The target is an intracellular sulfur oxidation DsrE/DsrF family protein.

Target sequence: MNQNNRPLVLKVILHAPTATALERARNNAANLRRGAPDADVRIVVNAQAVAAALDTAHGELDSITWVCPNTLARTKRENREPLQVLSGPAVLEIALMQQAGWTYIRA

Starting minibinder sequence: SVAIYYALDKLFDGLIDVRTGDAATRRSARQEIRDVMRDAERAGPATVRRQLAWFEPEEQAAILDIFRSGR

Predicted structure:
């Protein structure tokens, strides 16, 4: 960390719009948390990845995985805890998070 | 304008229905994608580029193929 008065806190969005991208995002999140334990990591899923997240649980990472509410409604699926639900369309929330200083990575 | 982000949401979810929907659902999804892309084209080529940048090359090709087939 090279900032003068405090360490740089890394805030990362791992965006997964497909089932394959979700698998990569879960691996990337685990690696990021191990290599940068102070990082704030969030997996954001939309499109095909919403059903994938619902269908295949991840015991450690579901609590930091956020699903698009519009995709839930469109596919007539209900959320499953501990998955989190975004307050709006995933693309809008990603844009707002980037304006708030989050690094965007498409997995 | 938040409208652009809702358009992107429609593109992402429309690609689900194109891949996995029944015939009526696939047809409706293709039309929705065409409508989104027509609006982007009317706004200008920069808007088309900005929207497509959210997608991988294979996804971009699918969107553009749908758009071209309905023009």
């Amino acid at each position: 960390m090279n900032q003068n008065n405090r360490p740089l806190v890394l805030k990362v969005i791992l965006h997964a719009p497909t089932a394959t991208a979700l698998e990569r995002a879960r691996n990337n999140a685990a690696n990021l948390r191990r290599g940068a334990p102070d990082a704030d990591v969030r997996i954001v899923v939309n499109a095909q990845a919403v059903a994938a997240a619902l269908d295949t649980a991840h015991g450690e990472l579901d609590s930091i995985t956020w699903v698009c509410p519009n995709t839930l409604a469109r596919t007539k699926r209900e959320n499953r805890e501990p998955l989190q639900v975004l307050s709006g369309p995933a693309v809008l929330e990603i844009a707002l998070m980037q304006q708030a200083g989050w690094t965007y990575i498409r997995a | 304008s938040v409208a652009i982000y809702y358009a992107l949401d429609k593109l992402f979810d429309g690609l689900i229905d194109v891949r996995t929907g029944d015939a009526a659902t696939r047809r409706s999804a293709r039309q929705e994608i065409r409508d989104v892309m027509r609006d982007a084209e009317r706004a200008g080529p920069a808007t088309v580029r900005r929207q497509l940048a959210w997608f991988e090359p294979e996804e971009q090709a699918a969107i553009l193929d749908i758009f071209r087939s309905g023009r």

Every structure and every effect on binding described here was computed, and none was measured in an experiment.

Under Y5F, the predicted affinity of the binder moved downward. In the starting design, Y5 on helix 1 rested against the target's V91, L92 and A95. Phenylalanine lacks only the hydroxyl, but this design could not be placed reliably on the target, so its contacts offered no explanation. The starting design remained the parent sequence.

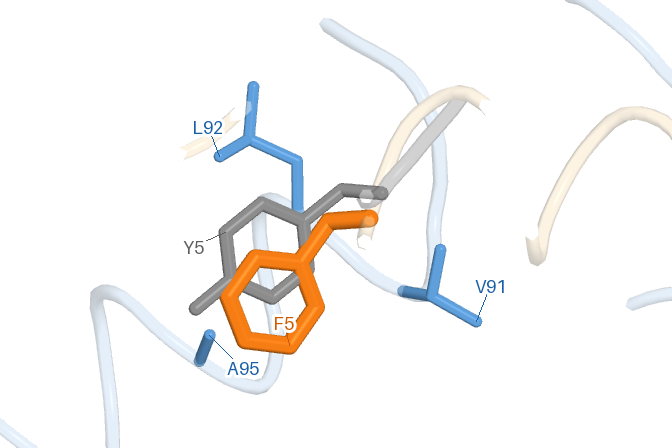
Y5F beside target V91, L92 and A95, with the old side chain in gray, the new one in orange and target residues in blue. Only one of the repeated predictions is pictured each time, with dashes for its possible hydrogen bonds; the description keeps to bonds found in a majority of the models.

I16M, also in helix 1, strongly favored binding in the model. Isoleucine had touched only the target's A47, while methionine kept that contact and reached Q48, T71 and T75 as well. Its longer, unbranched chain probably followed a stretch of surface that isoleucine could not cover. This design became the parent sequence.

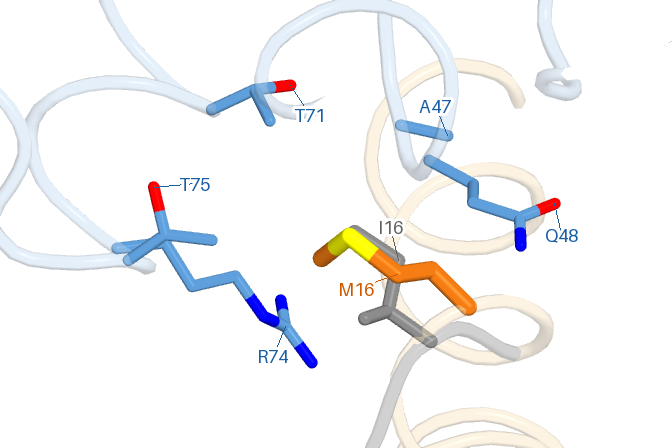
I16M with target A47, Q48, T71, R74 and T75.

Here's what D9I did to the binder: it sharply lowered predicted affinity. D9 on helix 1 had hydrogen-bonded to the target's N70 and lain against P89. With isoleucine, the binder adopted a different pose, in which position 9 met target N28 and I105. The aspartate's polar contact may have helped set the original orientation.

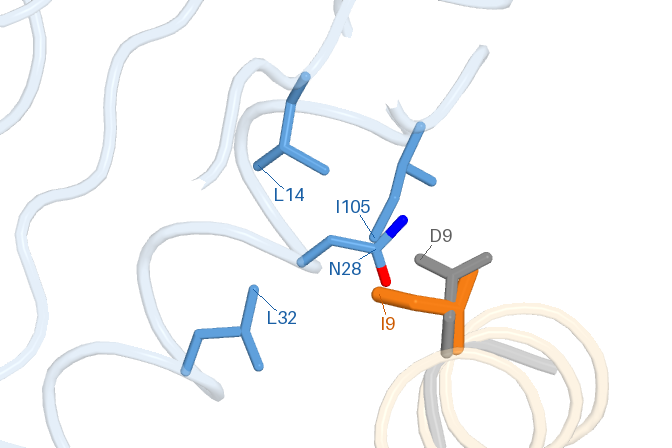
D9I near target L14, N28, L32 and I105, with the old binder superimposed on the new pose.

The W54L form was predicted to grip the target far less tightly. W54 on helix 3 had covered the target's V91, I94 and Y104 and made a backbone hydrogen bond to R106. The leucine design had no dependable pose, though a plausible reading is that leucine was too small to replace the broad indole ring.

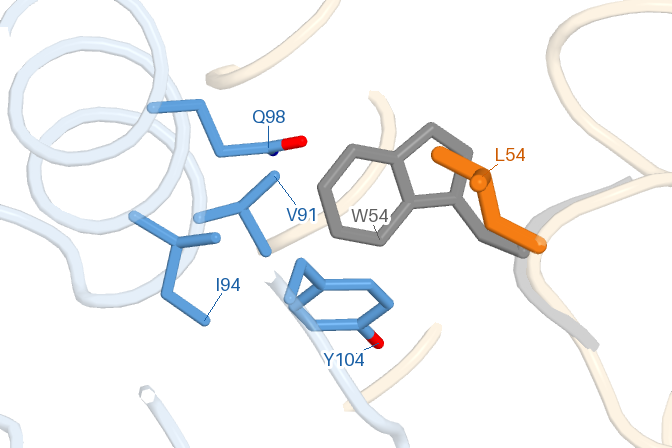
W54L overlaid on the parent's pose, with target V91, I94, Q98 and Y104.

Applied to helix 4, E59Y was predicted to be highly detrimental to binding. E59 had formed a salt bridge with the target's R106, which a neutral tyrosine cannot do. Losing the charge was a likely cause, but the binder's placement was too uncertain to show where the ring went.

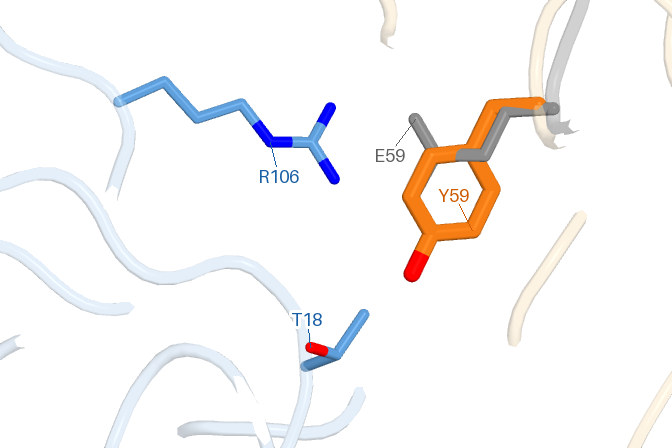
E59Y overlaid on the parent's pose, with target T18 and R106.

Under F55D, computed affinity fell steeply. F55, in the binder loop after helix 3, had only grazed the target's R106, and the new design gave no trustworthy pose. So slight a contact does not explain the loss. The ring may instead have supported the binder's own structure next to W54.

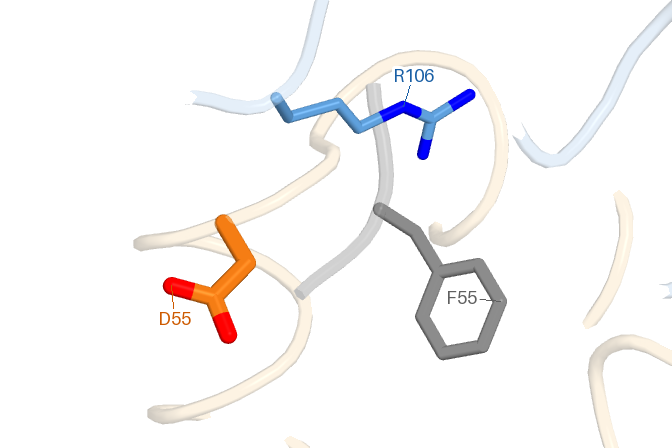
F55D overlaid on the parent's pose, with target R106.

E56K, in the same loop, heavily disfavored predicted binding. The glutamate had leaned against the target's R106, so the mutation put a positive charge beside an arginine. Repulsion is a reasonable inference, although no reliable arrangement of the complex emerged to confirm it.

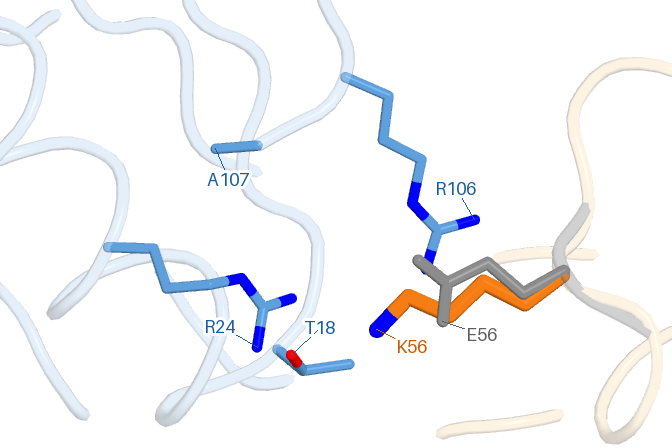
E56K overlaid on the parent's pose, with target T18, R24, R106 and A107.

As for L8I, it raised predicted affinity. Both side chains at this helix 1 position sat against the target's V91, but with isoleucine the binder's neighboring D9 also packed against that valine. Moving the branch closer to the backbone may have let the helix settle more snugly. L8I joined I16M in the parent sequence.

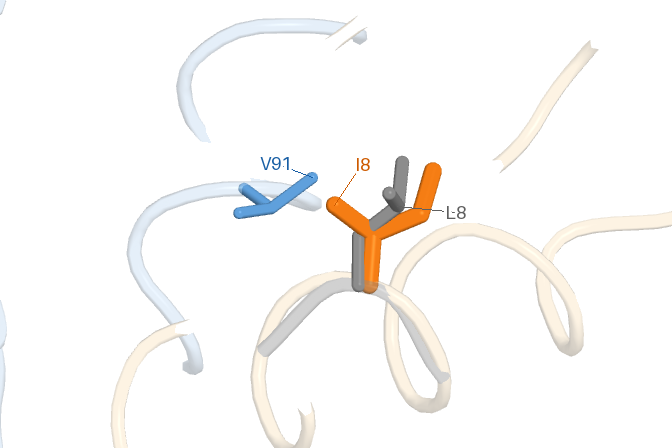
L8I with target V91.

The W54H form held the target much more loosely in the model. Histidine preserved the backbone hydrogen bond to target R106 but gave up tryptophan's packing against V91, I94 and Y104. On helix 1, the binder's Y6 also parted from target L92, and its D9 lost the hydrogen bond to target N70. The smaller, more polar ring apparently could not fill the hydrophobic patch.

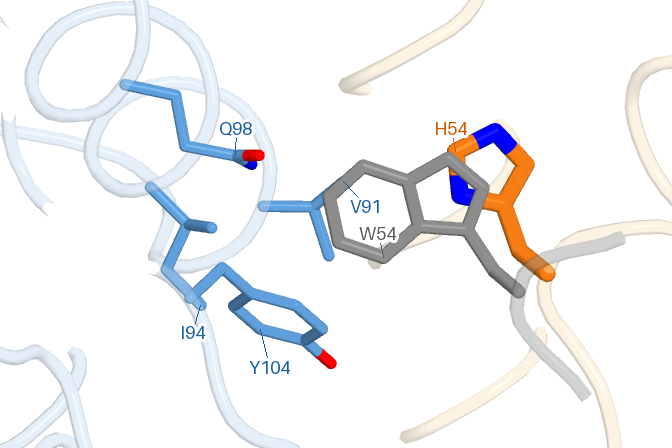
W54H with target V91, I94, Q98 and Y104.

Applied at the same position, W54Y was predicted to be very harmful to binding. Tyrosine retained the target's V91 and the backbone bond to R106, but missed I94 and Y104. The binder's R19 gained a hydrogen bond to target Q48, while its D9 again let go of target N70. Taken with leucine and histidine, this suggested that the site needed the full reach of tryptophan's fused rings.

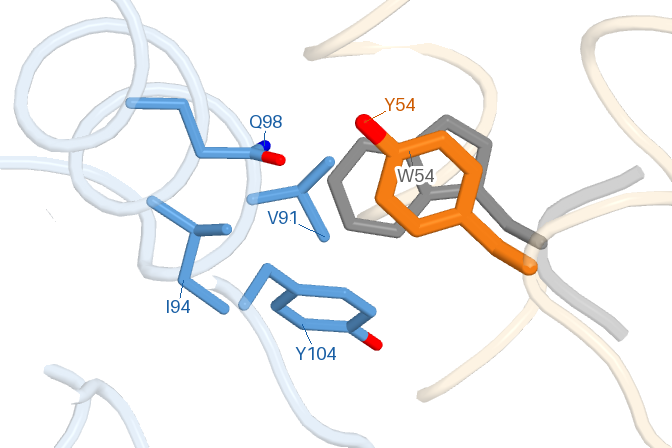
W54Y with target V91, I94, Q98 and Y104.

Under E59A, modelled affinity moved far downward. The salt bridge to target R106 disappeared, and alanine made no lasting contact in its place. With both a large and a small neutral residue faring badly here, the carboxylate looked like the feature that mattered.

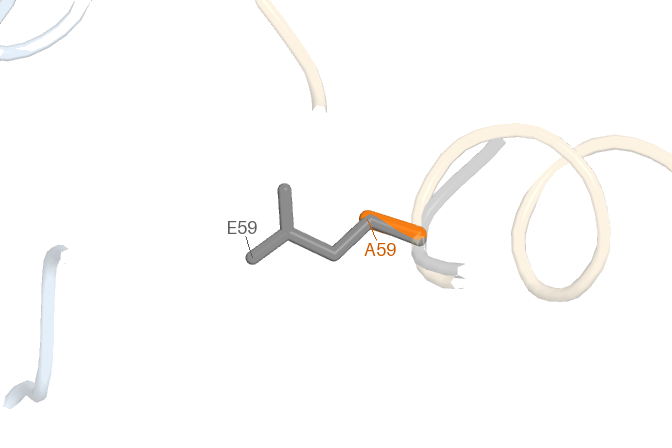
E59A with the old binder superimposed on the new pose and no target residue close enough to draw.

G14P, within helix 1, strongly disfavored binding in the prediction. Glycine had merely brushed the target's R74, and the proline design could not be positioned with confidence. Proline lacks the backbone NH that a helix uses for hydrogen bonding, so it probably distorted the segment carrying the binder's D13, M16 and D17.

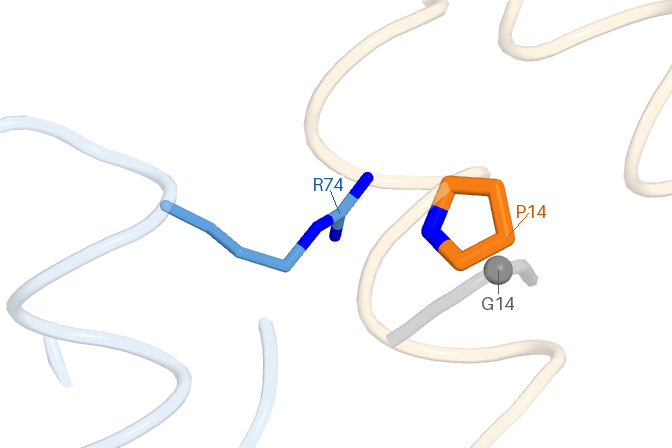
G14P with target R74.

Here's what D9E did: it greatly lowered expected affinity. Aspartate had hydrogen-bonded to target N70 and the backbone of A90 while nestling against P89 and V91. Glutamate engaged only V91, through packing and a hydrogen bond to its backbone. The binder's D13 and M16 also lost their packing against target T71, and its E56 came away from target R106. Since the charge was unchanged, the extra methylene seems to have been enough to disturb the fit.

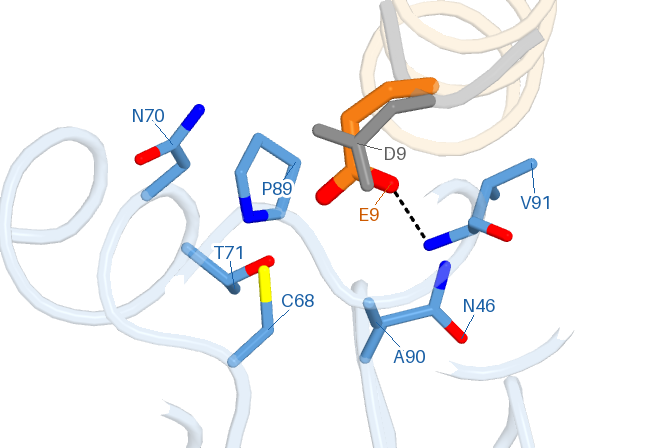
D9E with target N46, C68, N70, T71, P89, A90 and V91.

The R19E form was predicted to grip the target more tightly. In the parent sequence, R19 on helix 1 had no consistent partner on the target, whereas glutamate formed a hydrogen bond with Q48. A carboxylate can accept such a bond from a glutamine amide, and this one probably reinforced the patch already covered by the binder's M16. R19E was carried forward with L8I and I16M.

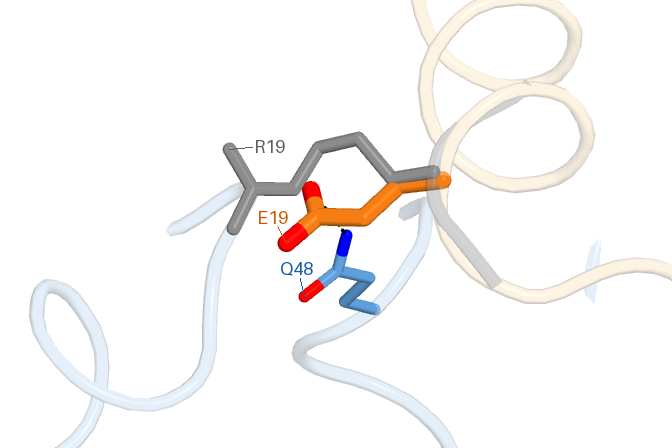
R19E with target Q48.

Applied to this updated parent sequence, Y5F was predicted to be roughly neutral for binding. Phenylalanine lay against target V91, L92 and A95 just as tyrosine had, suggesting that the ring did the packing. The same mutation had hurt the starting design, so the intervening changes may have made the interface more tolerant. Tyrosine was retained.

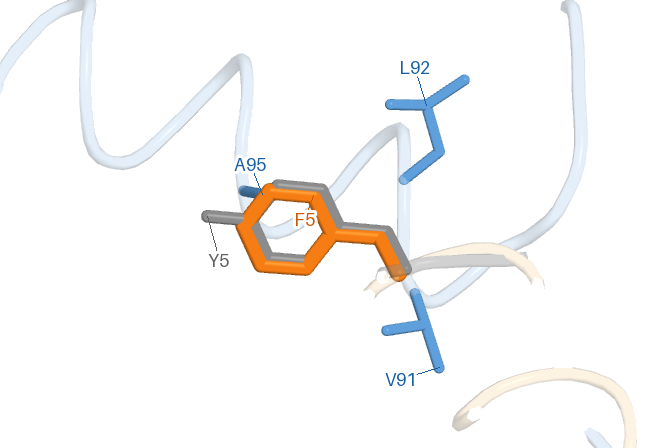
Y5F with target V91, L92 and A95.

Under S1D, computed affinity stayed about where it was. Neither serine nor aspartate at the binder's N-terminus made a persistent contact with the target, which fit the lack of effect. The mutation was not kept.

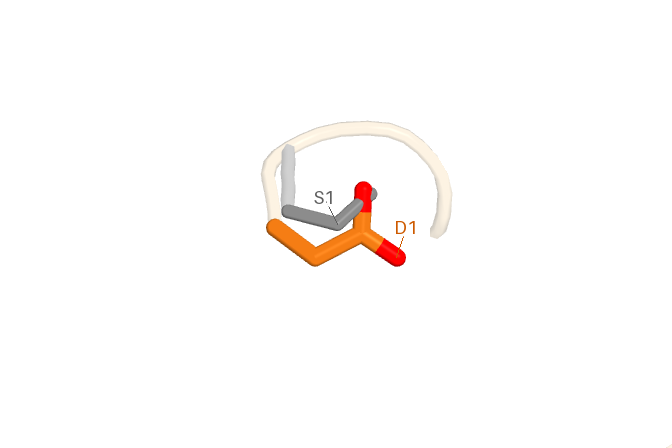
S1D, with no target residue close enough to draw.

E56Q had an essentially neutral influence on predicted binding. In this parent sequence, E56 both packed against target R106 and formed a salt bridge with it. Glutamine kept the packing without the charge, so this particular salt bridge appeared dispensable. The parent sequence stayed as it was.

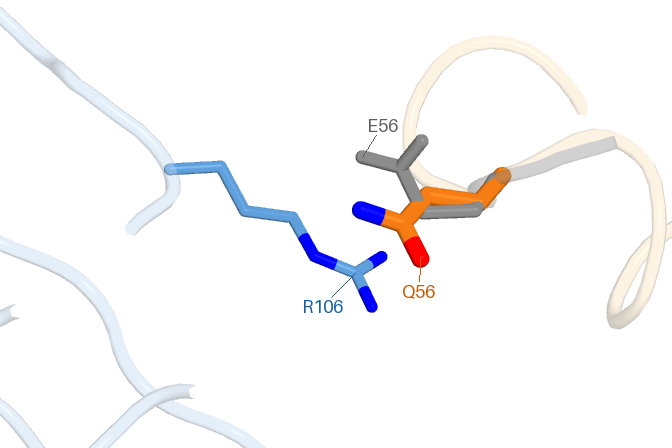
E56Q with target R106.

As for E56T, it cut predicted affinity sharply. Threonine scarcely reached target R106, although the binder's F12 picked up a contact with that arginine. Meanwhile the binder's D9 lost its hydrogen bonds to target N70 and the backbone of A90 and V91. Alongside glutamine and lysine, this suggested that position 56 needed enough length to lie along R106, without a positive charge.

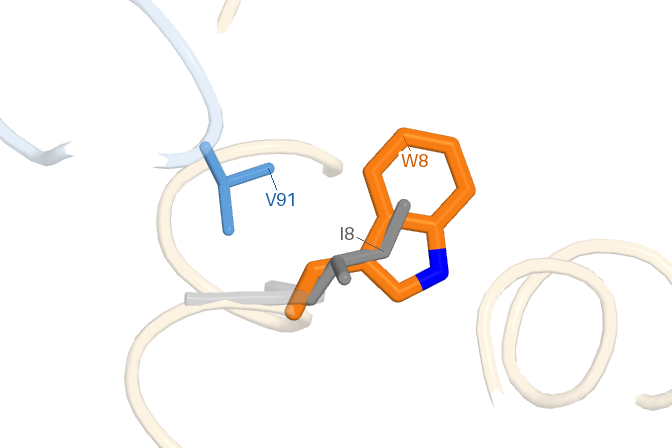
E56T with target R106.

The I8W form had a much weaker modelled grip on the target. Tryptophan still touched target V91, but the binder's V2 separated from target L92, and its D9 no longer bonded to the backbone of target A90 and V91. The bulky ring probably propped helix 1 away from a surface that leucine and isoleucine could approach closely.

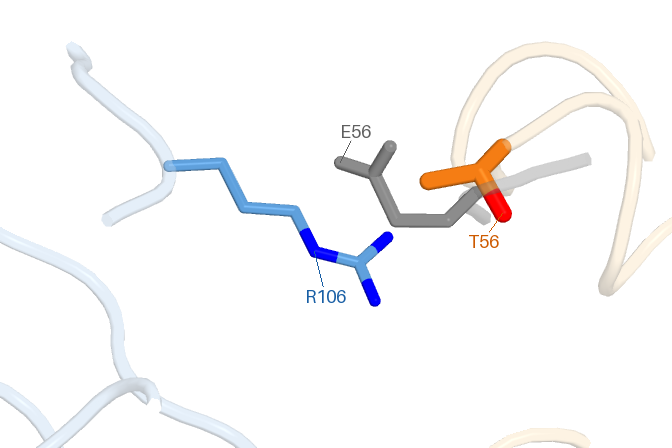
I8W with target V91.

The best design overall combined L8I, I16M and R19E. It had a confidently modelled interface and was predicted to bind far better than the starting design.

Final sequence: SVAIYYAIDKLFDGLMDVETGDAATRRSARQEIRDVMRDAERAGPATVRRQLAWFEPEEQAAILDIFRSGR

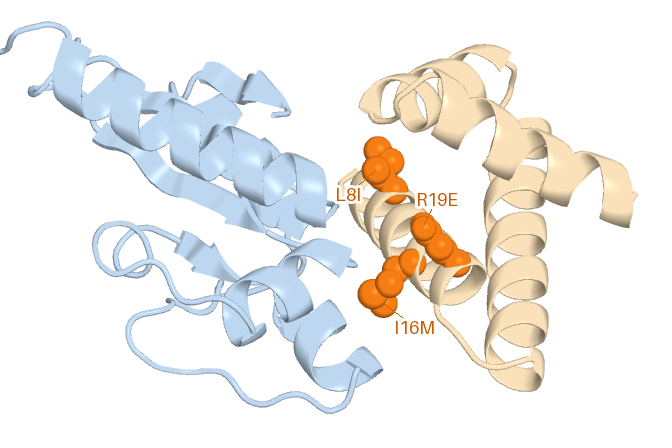
The whole final complex, with the target in pale blue, the binder in pale orange and the side chains changed by L8I, I16M and R19E as orange spheres.

For this target, the predictions favored a helix 1 lying close against the hydrophobic surface around target V91 and L92. The binder's V2, Y5, Y6, I8 and F12 supplied that packing, with an aromatic ring at position 5 and a compact, branched side chain at 8. Position 9 did best as aspartate, bonding to target N70 and the nearby backbone. Farther along, methionine at 16 and glutamate at 19 suited the patch around target Q48. The binder's D13, D17 and E32 met target R74, though those positions were never varied.

On the other side of the interface, the predictions favored tryptophan at binder position 54 to span target V91, I94 and Y104, with phenylalanine retained at 55. Target R106 was best served by glutamate at binder position 59 and either glutamate or glutamine at 56. The models argued against a bulky ring at 8, a longer or nonpolar residue at 9, proline within helix 1, a smaller side chain at 54, aspartate at 55, a short or positive residue at 56, and loss of the negative charge at 59.